Mutating a minibinder against a DUF1902 domain-containing protein

The starting design was an 83-residue helical minibinder that lay with its first and third helices against the target, a DUF1902 domain-containing protein from Hyphomicrobiales. All structures and effects on binding described here came from structure prediction, and none from laboratory measurement.

Target sequence: MVIPGGHIAPMPFTVTVCHDEEEGVWFVHSSDLPGLNVEATTLDALIEVITDVVPDLVATNIPDRNGLGPMISVCVQHVVNTPRADAA

Starting design: DSEKSRRRRRRLRRFLNTTLSLAKELRKNPKVNKEEIDEIIEELEDMKEDLDKSESSPAPEVFERLTRLYIKVMRLIREAAAQ

Modelled complex:
């Protein structure tokens, strides 16, 4: 339900991250932001790098950035796959 | 998974080559500070040489460093277009 007279929250940029167990890194698998190809050894470190570089990427790569509010919202998501207890 | 390691290395190489190509094309623009772009190109060429010579998996810091160089190139492209 849309709140009458309310503010619509800015749409976040979505960043999907994955863990590479073999290489021991967390990495950006896909992103709404071109050029966001960063990695780190921990998820917390990866989020720090994303937070640090995203403002510059938006300033350089998003052509209609004037339609954005004063804050950049980033949704960082990680898909977890876990086996069912009753799988054969 | 060696396939994931090969994909990771290919992704890095592709990103590096794309960034280097953009920088070299930008260098042809007379509005661009040649000293600044030449420093970026040199750093990208050094990274490419290291990647081509190395048998070990690239460290995560290489991806961040390359992203920051990409941002610098894109900033210069934007600035040149605004003149």
């Amino acid at each position: 339900m849309v709140i009458p007279g309310g503010h619509i929250a800015p749409m976040p940029f979505t960043v999907t991250v994955c863990h590479d167990e073999e290489e021991g890194v967390w990495f950006v698998h896909s992103s709404d932001l071109p050029g966001l190809n960063v990695e780190a050894t921990t998820l917390d470190a990866l989020i720090e790098v994303i937070t640090d570089v995203v403002p510059d990427l938006v300033a350089t790569n998003i052509p209609d950035r004037n339609g954005l509010g004063p804050m950049i919202s980033v949704c960082v998501q990680h898909v977890v796959n876990t086996p069912r207890a009753d799988a054969a | 998974d060696s396939e994931k390691s090969r994909r990771r290395r290919r992704r890095l190489r592709r990103f590096l080559n794309t960034t280097l190509s953009l920088a070299k094309e930008l260098r042809k623009n007379p509005k661009v500070n040649k000293e600044e772009i030449d420093e970026i190109i040199e750093e990208l060429e050094d990274m490419k040489e290291d990647l081509d010579k190395s048998e070990s998996s690239p460290a995560p810091e290489v991806f961040e460093r390359l992203t920051r160089l990409y941002i610098k190139v894109m900033r210069l492209i934007r600035e040149a277009a605004a003149q």

On the binder's first helix, Ser5, Arg8 and Arg11 faced the target's acidic Glu23 and Glu39, while Phe15 rested on target Gly35 and Asn37. Binder Ser57, in a loop, also reached Glu23. The third helix, from Pro60 to Met74, covered the target's strand and loop residues around Val25 and Val38 and followed a target helix from Val49 to Thr60. Each mutant was made from, and compared with, the best design so far, called the baseline. All mutations were in the binder.

Arg11Tyr replaced a first-helix arginine that formed a salt bridge with target Glu39. The mutation was computed to be strongly unfavorable, and the mutant could not be placed on the target with confidence. Tyrosine is neutral and rigid, so it probably suited this acidic surface less well than a flexible, positive side chain.

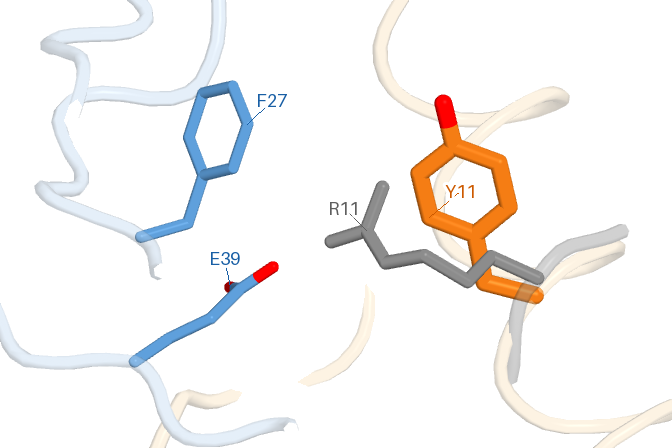
Arg11Tyr near Phe27 and Glu39, with the old side chain in gray, the new one in orange and target residues in blue. Only one of the repeated predictions is pictured each time, with dashes for its possible hydrogen bonds; the text goes by what most predictions agree on, which may be fewer bonds.

On the third helix, Arg78Met changed a residue that only grazed target Ala59 and Thr60. This was computed to be highly unfavorable, leaving no reliable bound structure. Such faint contacts did not explain the result, though losing a positive charge may have mattered against an acidic target.

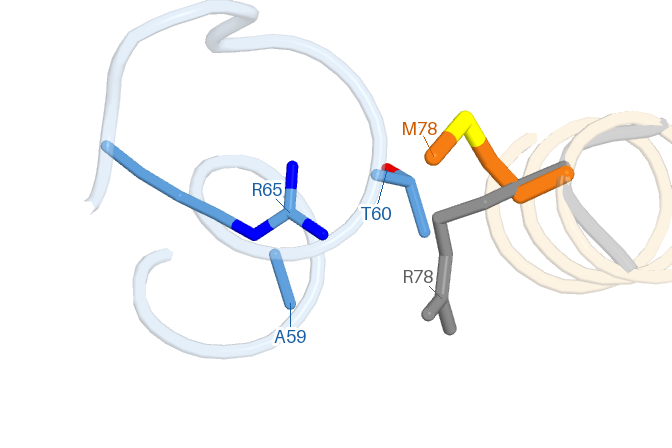
Arg78Met beside target Ala59, Thr60 and Arg65.

Arg68Trp and Tyr70Asn came together on the third helix. Arg68 had paired with target Asp52, and Tyr70 had lain against target Gly35 and Leu57. The pair was computed to be unfavorable, and its placement was uncertain. Tryptophan cannot form a salt bridge and asparagine offers little packing surface, so either could have been responsible.

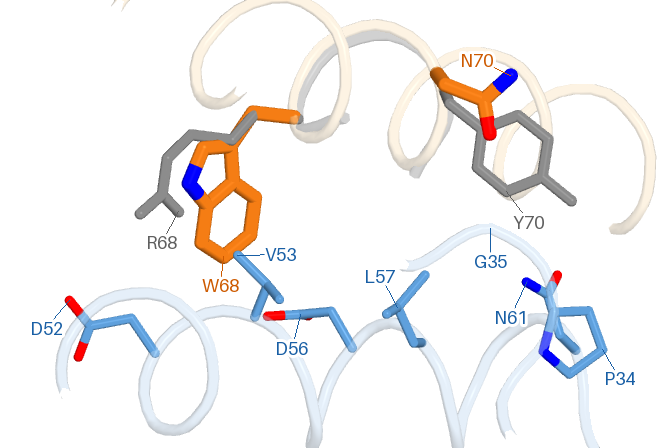
Arg68Trp and Tyr70Asn with target Gly35, Asp52 and Leu57.

Ile71Tyr altered the third helix where it packed against target Asp56 and Leu57. The effect was computed to be very unfavorable, with no dependable binding geometry. A long ring with a polar tip may have fitted poorly where compact isoleucine sat between the two helices.

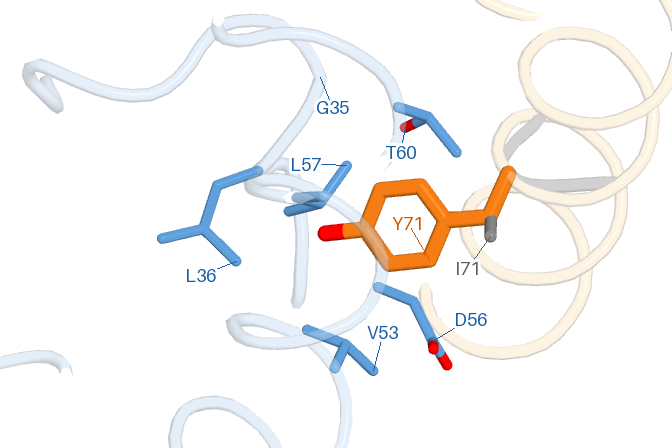
Ile71Tyr among target Val53, Asp56, Leu57 and Thr60.

Near the binder's N-terminus, Ser2Thr added a methyl group to a residue that brushed target Glu22. It was computed to be essentially neutral and was not kept. Threonine made the same marginal contact, as might be expected of a similar side chain at the edge of an interface.

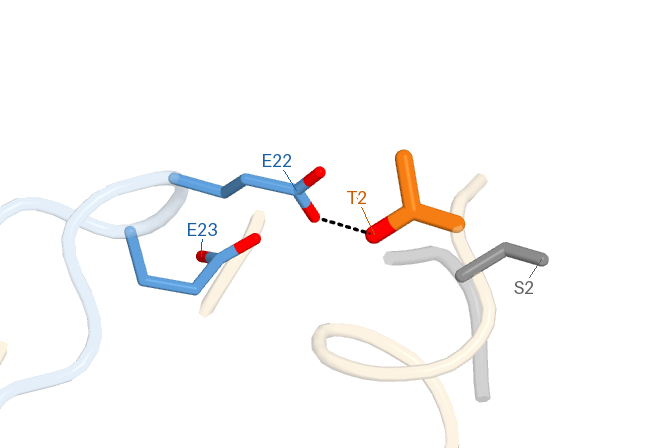
Ser2Thr near target Glu22 and Glu23.

Another mutant combined Arg11Leu, Phe63Lys and Ile71Val. Arg11 had bridged to target Glu39, Phe63 had covered target Val38 and Glu39, and Ile71 had met target Asp56 and Leu57. Together they were computed to be strongly unfavorable, and no convincing complex emerged. A charge pair, an aromatic ring and some aliphatic bulk went at once, so the cost could not be divided among them.

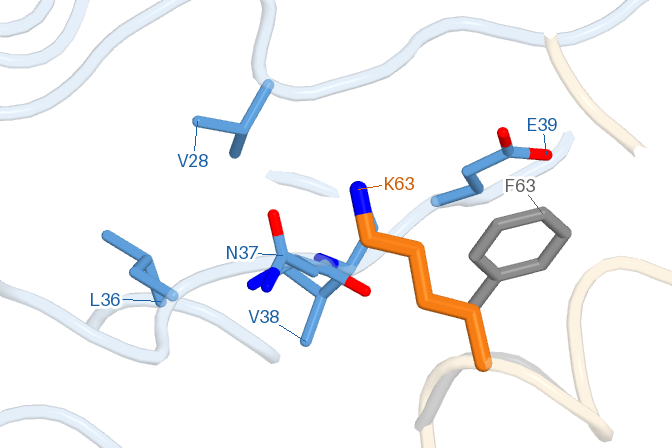
Phe63Lys beside target Asn37, Val38 and Glu39.

Lys4Ser, Arg11Lys and Arg75Phe were then introduced together. Lys4 had scarcely reached target Asp20, Arg11 had held its salt bridge to target Glu39, and Arg75 had skimmed target Thr60. This mutant was computed to be strongly favorable and became the baseline.

Ser4 hydrogen-bonded to target Asp20 and nestled against Glu22 and Glu23. Lys11 traded the salt bridge for a hydrogen bond to the backbone of target Val28 and packing on Asn37, while Phe75 settled on target Thr60. Binder Arg7 gained a salt bridge to Asp20, and Ser2 and the backbone of Ser5 gained hydrogen bonds to Glu23. A small serine may have let the helix approach the acidic loop more closely, but no single mutation could be credited.

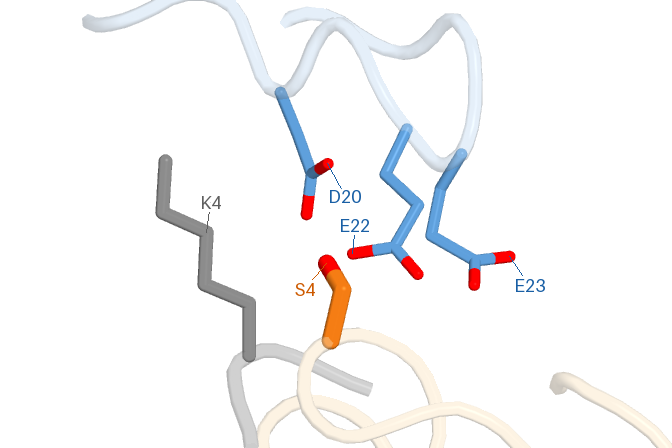
Lys4Ser with target Asp20, Glu22 and Glu23.

On this baseline, Arg8Gln, Phe63Leu and Arg68Glu changed both contacting helices. Arg8 had touched target Val25 and formed salt bridges with Glu23 and Glu39, Phe63 had spanned target Asn37 to Glu39, and Arg68 had paired with target Asp52. The set was computed to be highly unfavorable, and its position on the target was unresolved. Likely contributors were the lost salt bridges, a smaller packing surface and a new negative charge facing Asp52.

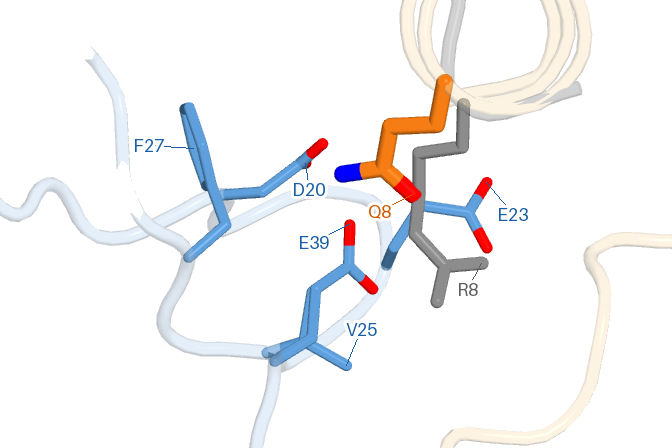
Arg8Gln near target Glu23, Val25 and Glu39.

Ser5Tyr was combined with Ile71Phe and Met74Ser. The backbone of Ser5 had hydrogen-bonded to target Glu23, Ile71 had rested on target Asp56 and Leu57, and Met74 on target Thr60. The outcome was computed to be very unfavorable, without a trustworthy bound arrangement. Crowding by a ring at 71 would agree with Ile71Tyr, although the other mutations could also have contributed.

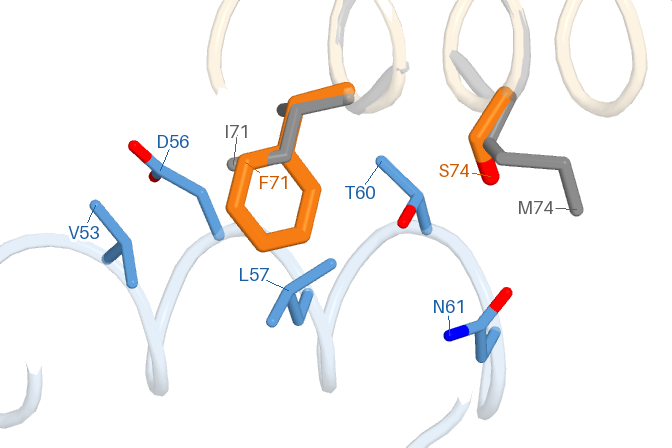
Ile71Phe and Met74Ser facing target Asp56, Leu57 and Thr60.

Ser57Ala, Phe63Lys and Ile71Trp affected the loop's hydrogen bond to target Glu23, the packing on target Asn37 to Glu39, and the packing on target Asp56 and Leu57, respectively. They were computed to be strongly unfavorable as a group, and the model found no secure placement. Alanine lacks the hydroxyl, lysine lacks a flat hydrophobic face, and tryptophan may have been too large.

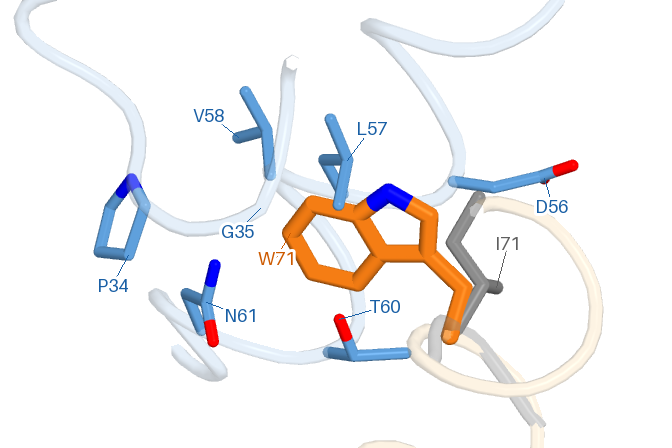
Ile71Trp near target Gly35, Asp56, Leu57 and Thr60.

In the first helix, Ser4Asp and Arg8Pro replaced the serine bonded to target Asp20 and the arginine bridging target Glu23 and Glu39. The double mutant was computed to be highly unfavorable, and its contacts could not be assigned reliably. Aspartate would be expected to repel the acidic loop, while proline removes the salt bridges and tends to break helices.

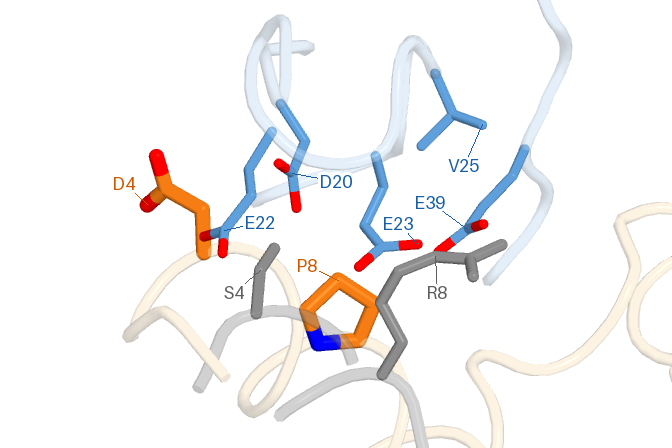
Ser4Asp and Arg8Pro with target Asp20, Glu22, Glu23 and Glu39.

Tyr70Val changed the third-helix ring that lay on target Pro34, Gly35 and Leu57. It was computed to be unfavorable. Val70 kept no consistent contact with the target, and the distant salt bridge from binder Arg7 to target Asp20 also disappeared. Valine was probably too short to reach the surface that tyrosine had covered.

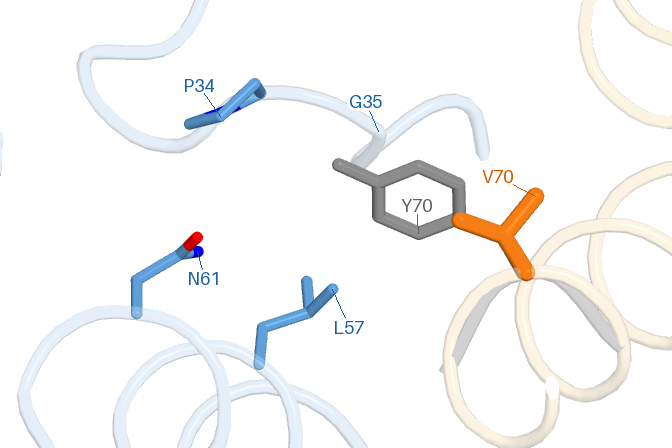
Tyr70Val beside target Pro34, Gly35 and Leu57.

Ser5Val and Arg8Val put branched hydrophobic residues where Ser5 had bonded through its backbone to target Glu23 and Arg8 had engaged target Glu23, Val25 and Glu39. This combination was computed to be very unfavorable, with no well-defined complex. Valine cannot pair with carboxylates and is a poor helix former. Arg8 again looked important, though it had never been changed alone.

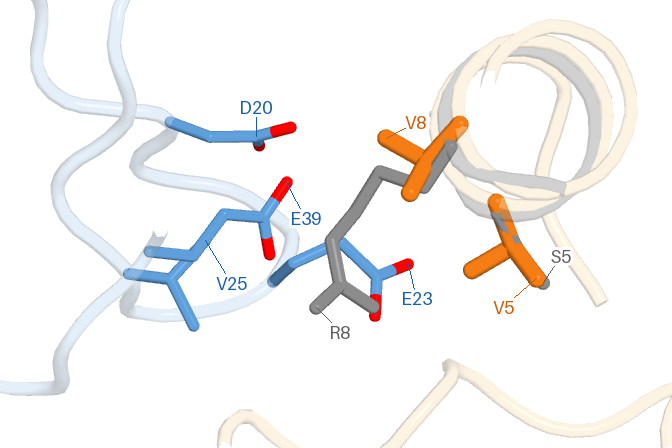
Ser5Val and Arg8Val near target Glu23, Val25 and Glu39.

Leu22Glu altered a first-helix residue that had no lasting contact with the target. The mutation was computed to be favorable and joined the baseline. The new glutamate made no steady contact either. Elsewhere, binder Pro60 gained packing on target Ala40 and Phe75 on target Asp56, while Ser5 lost its backbone bond to target Glu23 and Arg78 its packing on target Pro63. These exchanges did not clearly explain the gain, which may have arisen within the binder's own fold.

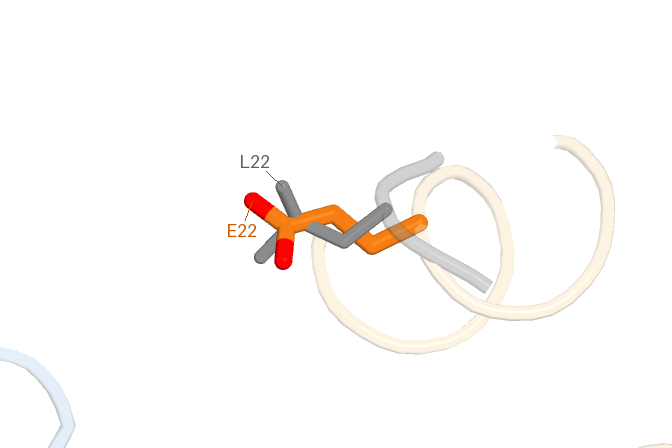
Leu22Glu, with no target residue close enough to be drawn.

Tyr70Phe removed just the hydroxyl from the ring resting on target Gly35 and Leu57. The change was computed to be strongly unfavorable. The binder shifted, Phe70 packed on target Leu33 and Pro34 instead, and binder Pro60 left target Ala40. The hydroxyl may have helped hold the ring in position, although no hydrogen bond had been identified to account for this.

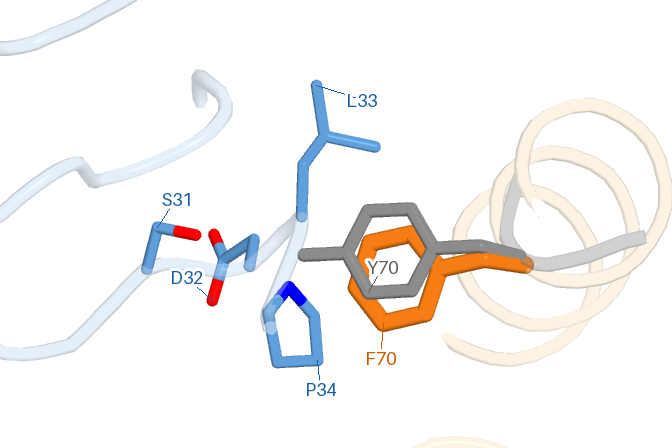
Tyr70Phe with target Asp32, Leu33 and Pro34.

Ser5Lys and Met74Gln were made together, at a serine now only grazing target Glu23 and a methionine packed on target Thr60. Computed to be favorable, the pair was carried into the baseline. Lys5 still only grazed Glu23, Gln74 kept the packing on Thr60, and binder Phe75 lost its contact with target Asp56. The contacts offered little explanation. Extra positive charge near the acidic loop, or a polar amide beside threonine, may have helped.

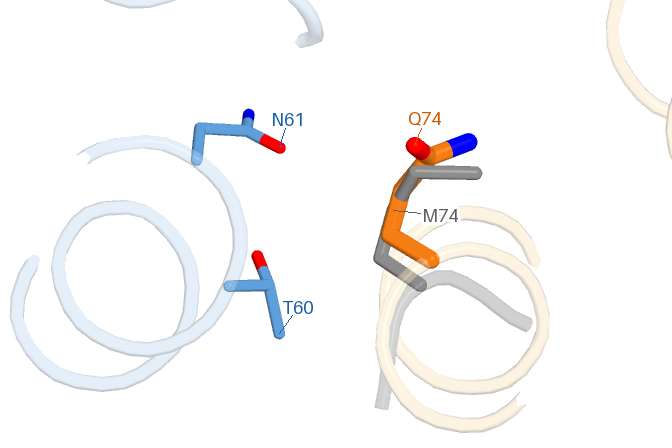
Met74Gln next to target Thr60 and Asn61.

Ser2Ala, Arg7Val and Glu64Lys formed a triple mutant. Ser2 had brushed target Glu22, Arg7 had paired with target Asp20 and lain on Phe27, and Glu64 had packed on target Val49. Overall it was computed to be unfavorable.

Ala2 stayed marginal and Val7 made no steady contact. Lys64 packed on target Val49 and Val53 and formed a salt bridge with Asp52, and binder Lys5 gained one with target Glu23. However, binder Ser4 lost its hydrogen bonds to target Asp20 and Glu22. The losses around Arg7 and Ser4 apparently outweighed the new salt bridges, leaving the value of Lys64 alone unknown.

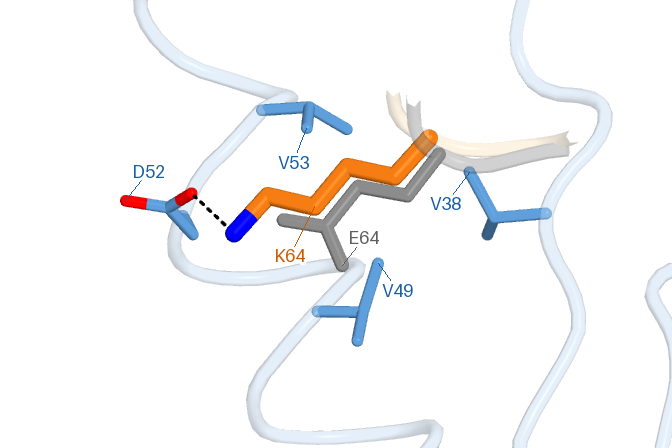
Glu64Lys with target Val49, Asp52 and Val53.

Lys5Asn, Arg7Phe and Arg78Ser each removed a positive charge. Lys5 had skimmed target Glu23, Arg7 had engaged target Asp20 and Phe27, and Arg78 by now hydrogen-bonded to the backbone of target Ala59 and packed on Thr60. The three were computed to be highly unfavorable. Asn5 remained peripheral, neither Phe7 nor Ser78 kept a steady contact, and binder Lys11 lost its packing on target Asn37. The binder had probably lost anchors at both ends of the interface.

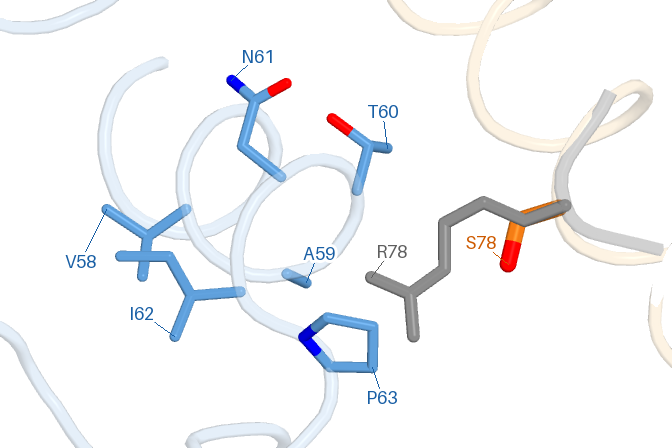
Arg78Ser near target Ala59, Thr60 and Pro63.

The best design overall was the baseline carrying Lys4Ser, Ser5Lys, Arg11Lys, Leu22Glu, Met74Gln and Arg75Phe. It was computed to be much more favorable than the start, with a confidently predicted interface.

Final design: DSESKRRRRRKLRRFLNTTLSEAKELRKNPKVNKEEIDEIIEELEDMKEDLDKSESSPAPEVFERLTRLYIKVQFLIREAAAQ

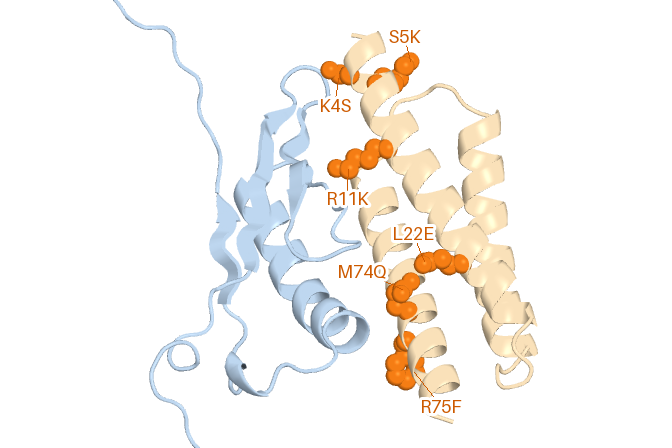
The final complex, with the target in pale blue, the binder in pale orange and side chains that differ from the start as orange spheres.

The predictions favored a positive first helix against the target's acidic loop and strands: arginine at binder position 7 for target Asp20, arginine at 8 for Glu23 and Glu39, and lysine at 11 for the Val28 backbone. Small hydrogen-bonding serines at binder positions 4 and 57 complemented target Asp20, Glu22 and Glu23, and binder Phe15 covered target Gly35 and Asn37.

Along the third helix, they favored phenylalanine at 63 over target Val38, isoleucine at 71 against Leu57, and specifically tyrosine at 70 over Pro34, Gly35 and Leu57. Binder Arg68 and Arg78 supplied polar anchors to target Asp52 and the Ala59 backbone, and glutamine at 74 suited target Thr60. The predictions argued against removing the interface's positive charges, placing acids opposite target carboxylates, putting proline in the first helix or aromatic rings at 71, and trimming Tyr70. The evidence was most direct at binder positions 11, 70, 71 and 78, which were each mutated alone, while most other preferences rested on combined mutations and modelled contacts.